A nanobody against a CheY-like receiver domain from Atopomonas

A phenylalanine, the only aromatic residue in the site, sits on a helix of the target among leucines, arginines and acidic side chains. The target is a CheY-like receiver domain from Atopomonas, and the binder is a nanobody of 115 residues. All structures and changes in binding described here come from computation, and none has been checked by measurement.

Target sequence: MSPTMRHFVLIEDNPLDIDLIQRAFARLGQAQALQVVASCSQARQLFAQWQNQEALPALILLDINLHGESGLDLLEELRAQPLTEHIPVVVLSSSQEHCDIKRAYRSGVNAYLQKPMEFAELRSLLAEIASFWGQHNITCH

Starting binder: QVQLQESGGGLVQAGGSLRLSCAVSGITLSDADMYWYRQAPGKQRELVAIISDDDRTTYADSAKGRFTISRDNTKNTVYLQMDNLKPEDTAVYYCNADHGDDQYWGQGTQVTVSS

This is the structural model for those sequences.
């Protein structure tokens, strides 16, 4: 059987959160499965590259707050294009504001998760995400 | 038995400096990733700084340029040097060790920064 951990994209601009999430994936033996994108500009460049026949990720982990921009704008952009409209997107945010949650689901997010503040809890949550989205979920692309 | 014991907190005027210590026993410090967290009154605990077992350091934006995490493996102790302290740095500071799949916490040390 082929290994099934598929490539994820993390859209996150906070260096500490990036480091923690990278450490969690390293502890799972999945460090090479995570591509980090640290700004909305870099994200849009990556989206454009996918139009050039690059492999699509199995999951996008999306932070809402990106240098004063809303990551939900990126979600809406992804959902507006046929190539990317079905990529699973999971919001991982320190915010549980009701208006953000409602907007995310109206825009077609697949899940909205609160970012744990302690490393052990973050590692456990990311293990669940990696198992479901990276190994068990069947994507349409 | 693993124990983490913070010290070095106290009251300091804005612009001042403090050095926090975290004495670690029961594990070898060079085998652990070490963290400083803080929790201000009425706020969620937040991560301040990391030093990994390979000495790579990472800082929260609020700490970058003002705080330095370091360790002394011969003393099995982690430090947080805090310079140019501001009233918003007022919090209980916690040391945390990640060793293997296990997490260990200190009881915290209070830092209070007056105007």
């Amino acid at each position: 059987m082929s290994p099934t951990m598929r490539h994820f994209v993390l859209i996150e601009d906070n260096p500490l959160d990036i480091d923690l999430i990278q450490r969690a994936f390293a502890r799972l033996g999945q460090a090479q499965a995570l591509q980090v994108v640290a700004s909305c500009s870099q994200a849009r460049q990556l989206f454009a590259q996918w139009q050039n026949q690059e492999a699509l990720p199995a999951l996008i982990l999306l932070d809402i707050n990106l240098h004063g921009e809303s990551g939900l704008d990126l979600l809406e952009e992804l959902r507006a294009q046929p190539l990317t409209e079905h990529i699973p997107v999971v919001v991982l945010s320190s915010s549980q504001e009701h208006c953000d949650i409602k907007r995310a689901y109206r825009s077609g997010v697949n899940a909205y998760l609160q970012k744990p503040m302690e490393f052990a809890e973050l590692r456990s949550l990311l293990a669940e995400i990696a198992s479901f989205w990276g190994q068990h979920n069947i994507t349409c692309h | 038995q693993v124990q983490l014991q913070e010290s070095g907190g106290g009251l300091v005027q804005a612009g001042g400096s403090l050095r926090l210590s975290c004495a670690v026993s029961g594990i070898t410090l060079s085998d652990a990733d070490m963290y400083w967290y803080r929790q201000a009154p009425g706020k969620q605990r937040e991560l301040v700084a990391i030093i990994s077992d390979d000495d790579r350091t990472t800082y929260a934006d609020s700490a970058k340029g003002r705080f330095t995490i370091s360790r002394d493996n011969t003393k099995n102790t982690v430090y947080l040097q805090m310079d140019n302290l501001k009233p918003e740095d007022t919090a209980v500071y916690y040391c945390n060790a990640d060793h293997g799949d296990d997490q260990y916490w200190g009881q915290g040390t209070q830092v209070t920064v007056s105007s």

Residues are numbered sequentially along each chain, without an antibody numbering scheme. The phenylalanine is the target's F119, which shares a helix with A120 and R123, just after the loop residues M117 and E118. A second helical stretch supplies P15, L16, D19, L20, R23 and R27.

The starting binder, our first running best, meets F119 with Y35 of CDR1 and D98 of CDR3. Its D33 forms salt bridges with the target's R23 and R27, and D98 does so with R27 and R123. In CDR2, I50 lies against the target's leucines, while R56 and T58 engage D19.

Adding I50E/T58F/D98I to the binder should make binding much weaker. No reliable bound structure emerges, so the new contacts are unknown. The edits put a charge where I50 met the target's L16 and L20, remove the hydrogen bond from T58 to D19, and take the acid away from R27 and R123. Any of these could contribute.

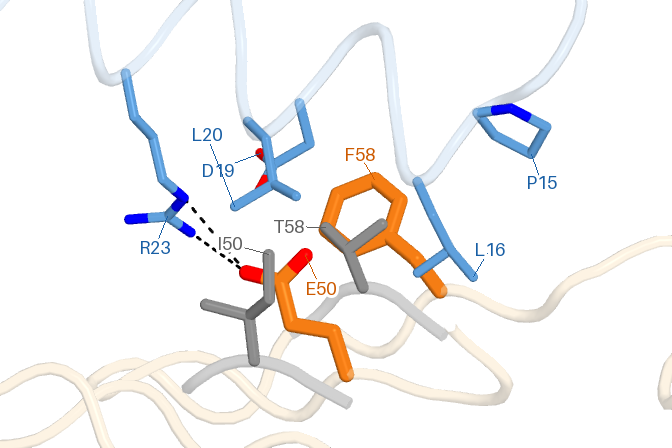
I50E and T58F near the target's L16, D19 and L20, with old side chains in gray, new ones in orange and target residues in blue. Throughout, dashed lines are the polar contacts of just the one model drawn; the description keeps to bonds found in a majority of the models.

If the binder undergoes T57R, its complex with the target is predicted to form about as readily. Neither side chain at this CDR2 position makes a lasting contact with the target, which probably explains the indifference. The starting design remains the running best.

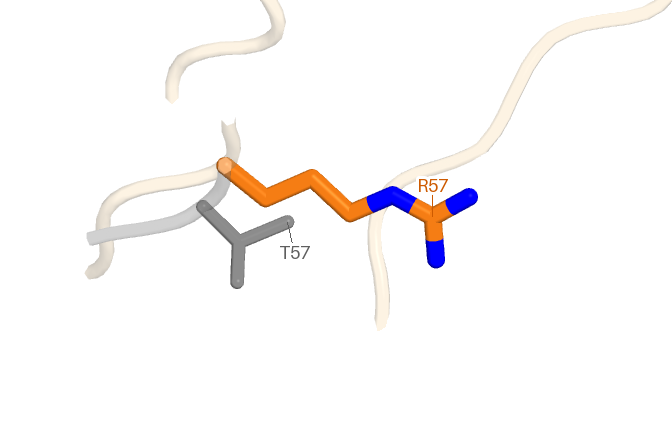
T57R, with no target residue close enough to be drawn.

Carrying Y35L/R56Y/D98S, the binder is predicted to be weaker than the running best. L35 still touches the target's F119. Y56 gives up the salt bridge to D19 and makes a backbone hydrogen bond with R23, while S98 trades its salt bridges and F119 contact for a hydrogen bond to R123. A backbone bond to R123 also passes from the binder's D101 to G100. Lost charge pairing is a plausible cause, though the edits cannot be judged separately.

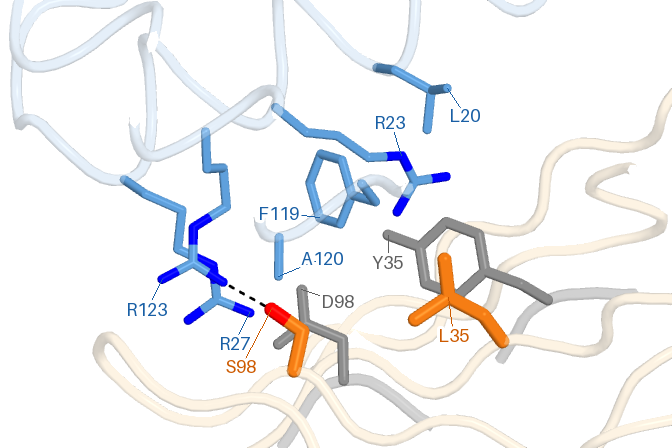
D98S and Y35L among the target's R23, R27, F119 and R123.

Adding D101N should leave binding much the same. This CDR3 residue makes a backbone hydrogen bond with the target's R123 both before and after, so its negative charge seems dispensable. The edit is not kept.

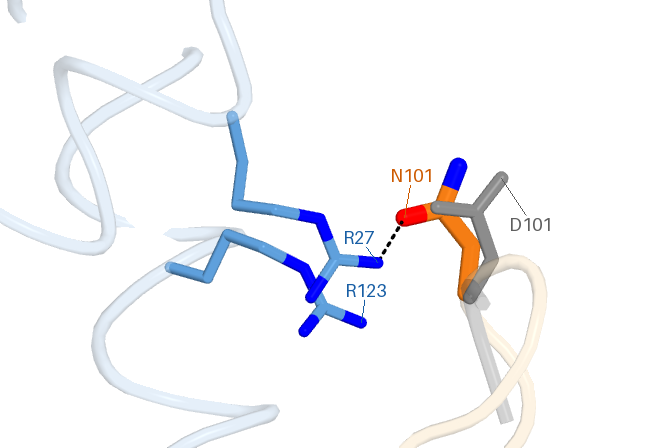
D101N near the target's R27 and R123.

With Y35F/D54E/R56K, the complex is expected to form far more readily. F35 keeps the contact with the target's F119 while shedding a hydroxyl. K56 keeps the salt bridge to D19 without the close approach to R23 that set one positive charge against another. Position 54 makes no lasting contact either way. Elsewhere, the binder's D98 gains a backbone hydrogen bond with R27, and D101 loses its bond with R123. Reduced repulsion and a less polar neighbor for F119 may both help, but no single edit can take the credit. This candidate becomes the running best.

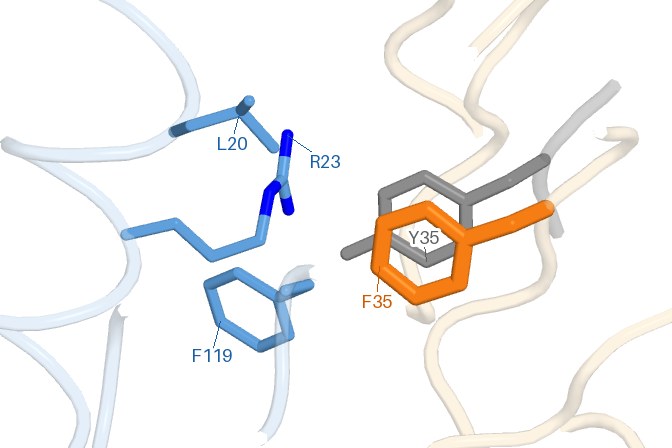
Y35F beside the target's L20, R23 and F119.

Carrying D98L, the binder is predicted to be far weaker than the running best. Leucine rests against the target's R27 and F119, but the salt bridges to R27 and R123 disappear, along with the backbone bond to R27. New hydrogen bonds from the binder's D101 to R123 and Q103 to A120 apparently cannot compensate. Aspartate and leucine branch in the same way, so the comparison suggests that charge matters here.

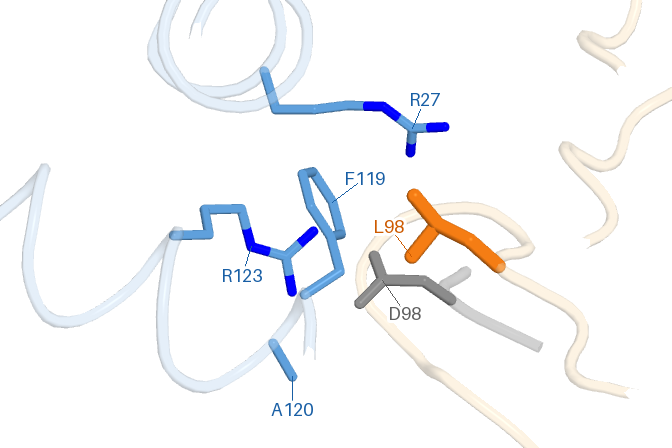
D98L among the target's R27, F119, A120 and R123.

Adding D33Y should make binding much weaker. The tyrosine lies against the target's R23 and F119, replacing an aspartate that formed salt bridges with R23 and R27. An aromatic ring can sit well beside arginine, but it cannot balance the charge, which is probably what these neighboring arginines need.

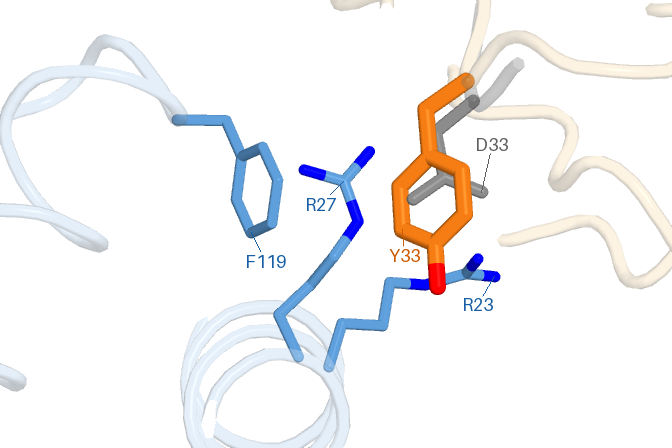
D33Y beside the target's R23, R27 and F119.

If the binder undergoes T58V, the complex is predicted to form about as readily. Valine has nearly the shape of threonine and keeps the contacts with the target's L16 and D19. It cannot hydrogen bond to D19, so that bond appears to contribute little. T58 stays.

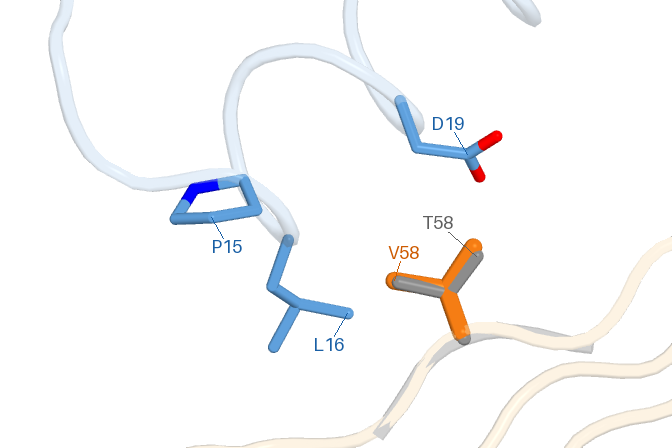
T58V near the target's P15, L16 and D19.

Carrying D98V, the binder is expected to be weaker than the running best. Valine retains only the contact with the target's F119, and the binder's G100 picks up a backbone hydrogen bond with R123. As with leucine, the lost salt bridges are the likely cost, although the contacts do not show why valine suffers less.

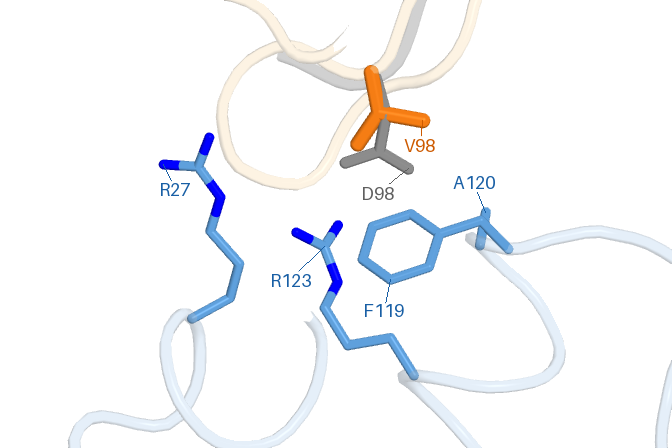
D98V among the target's R27, F119, A120 and R123.

Adding F35T/G100L/D101G should make binding much weaker. The complex cannot be modelled with confidence, leaving only the old contacts to reason from. F35 lay against the target's F119, G100 made a backbone hydrogen bond with R27, and D101 only grazed R123. Threonine may cover F119 poorly, or moving the glycine may reshape CDR3, but this candidate cannot tell us which.

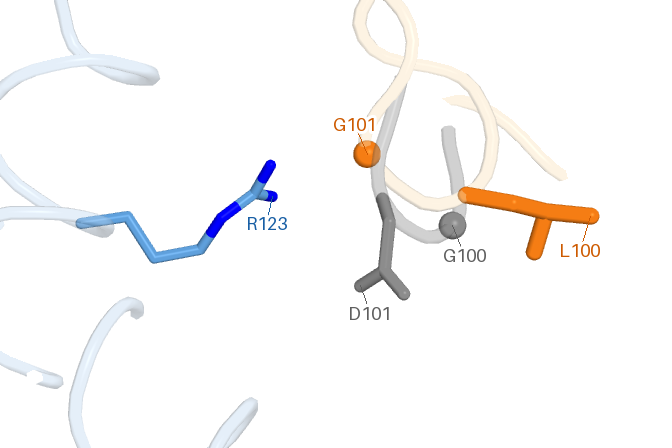
D101G and G100L near the target's R123.

With T58W, the complex is predicted to form far less readily. Tryptophan still touches and hydrogen bonds to the target's D19, but it loses L16. The binder's I50 also loses L16, and D98 loses its backbone bond with R27. Changes this widespread suggest that the bulky ring shifts the binder's seating.

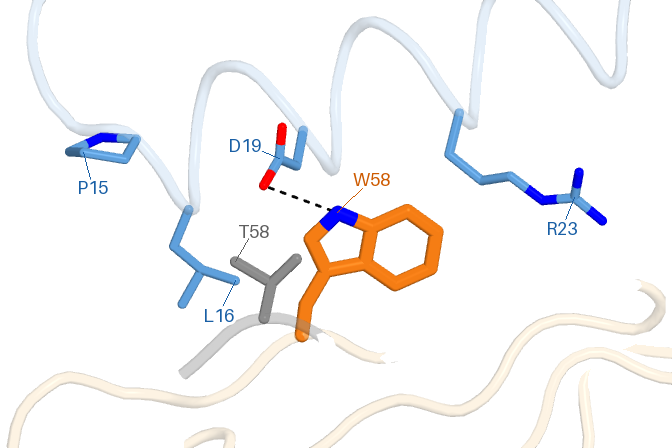
T58W beside the target's P15, L16, D19 and R23.

Carrying S52G, the binder is predicted to be stronger than the running best. Serine and glycine alike only brush the target's R23, but the binder's I50 now reaches that arginine too. Removing the side chain may give CDR2 room or flexibility to settle against the helix. The edit is carried forward.

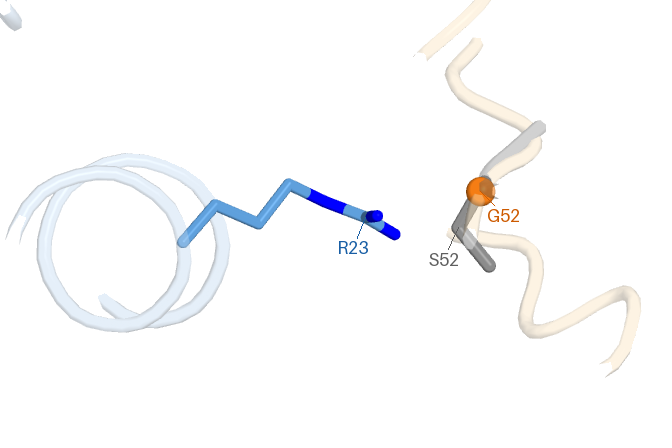
S52G near the target's R23.

Adding I50V should make binding tighter. Isoleucine touched the target's L16, L20 and R23, whereas valine, one carbon smaller, touches only R23. Losing hydrophobic contact does not explain a gain, though a smaller residue might ease crowding while the binder's L47 continues to cover both leucines. This candidate becomes the running best.

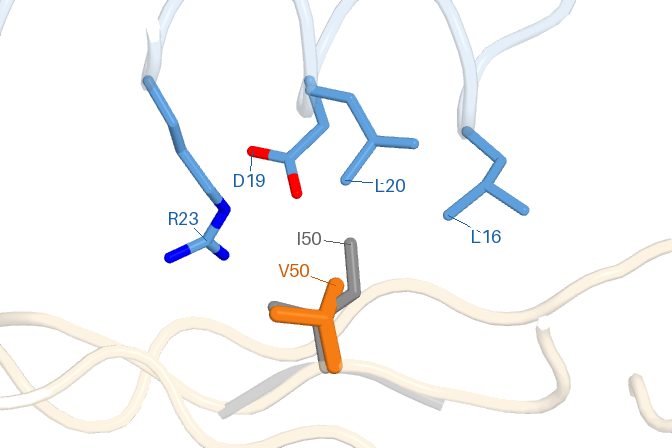
I50V among the target's L16, D19, L20 and R23.

If the binder undergoes D98E, the complex is expected to form less readily. Glutamate preserves the salt bridges to the target's R27 and R123 and the contact with F119. It also reaches A120, hydrogen bonding to its backbone, but the backbone bond with R27 is gone. Charge alone therefore seems insufficient, and the shorter aspartate probably fits better. D98 stays.

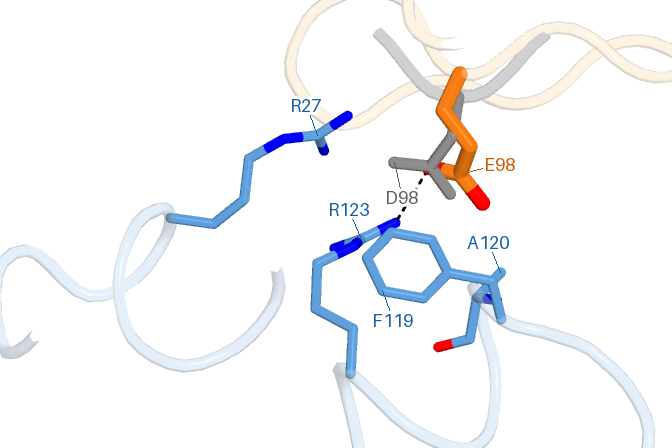
D98E among the target's R27, F119, A120 and R123.

Carrying T58E, the binder is predicted to be about as strong as the running best. Glutamate loses the hydrogen bond to the target's D19, keeps touching L16 and D19, and extends to P15. An acid beside D19 might look unfavorable, but a flexible side chain may be able to turn its charge away. The edit is not kept.

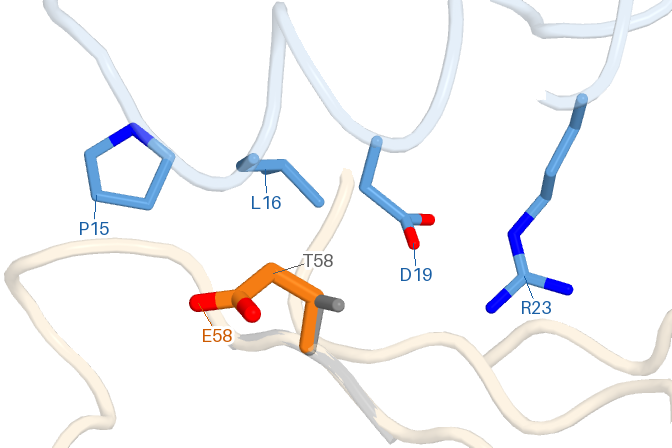
T58E beside the target's P15, L16 and D19.

Adding F35M should make little difference to binding. Methionine lies against the target's F119 as phenylalanine did, suggesting that a sizable nonpolar side chain serves here without being aromatic. F35 stays.

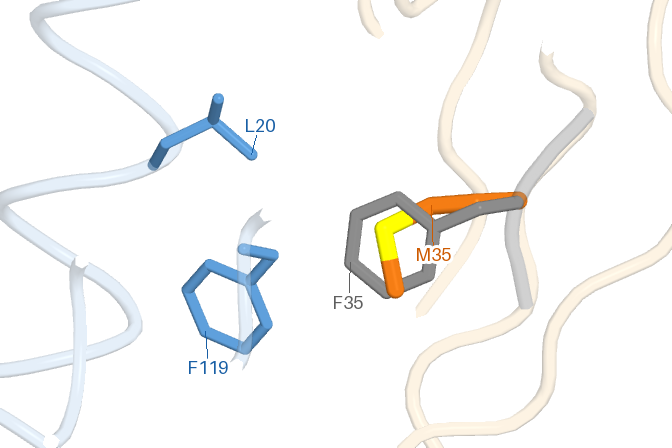
F35M near the target's L20 and F119.

The best design overall carries Y35F/I50V/S52G/D54E/R56K. It has a confidently modelled interface and is predicted to bind far more strongly than the starting design.

Final binder: QVQLQESGGGLVQAGGSLRLSCAVSGITLSDADMFWYRQAPGKQRELVAVIGDEDKTTYADSAKGRFTISRDNTKNTVYLQMDNLKPEDTAVYYCNADHGDDQYWGQGTQVTVSS

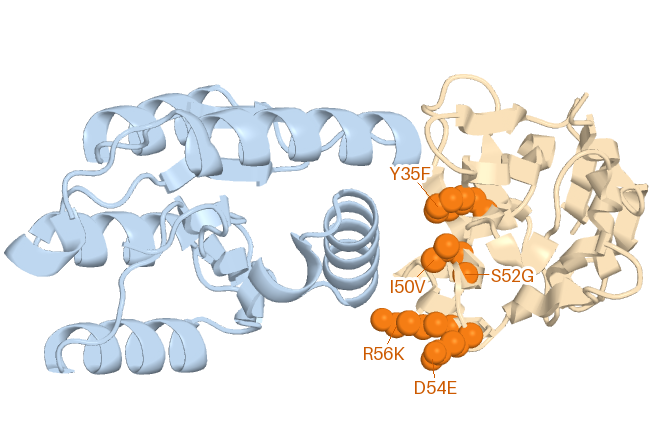
The final complex, with the target in pale blue, the binder in pale orange and the side chains that differ from the start as orange spheres.

For this target, the predictions favor acidic residues facing R23, R27 and R123. Keep the binder's D33, where tyrosine is costly, and D98, where leucine, valine and even glutamate all lower predicted binding. Next to the target's F119, they favor a sizable nonpolar residue at binder position 35, with phenylalanine and methionine about equal.

In CDR2, the predictions favor small residues near the target's R23, namely valine at 50 and glycine at 52. Lysine at 56 pairs with D19, although its benefit appears only together with Y35F and D54E. Position 58 accepts threonine, valine or glutamate, but tryptophan is best avoided. The framework completes the modelled interface, with L47 on the target's leucines and Y37, R45 and W105 around E118, though no candidate tests these residues. Above all, the predictions argue against trading the salt bridges to the target's arginines for hydrophobic contact.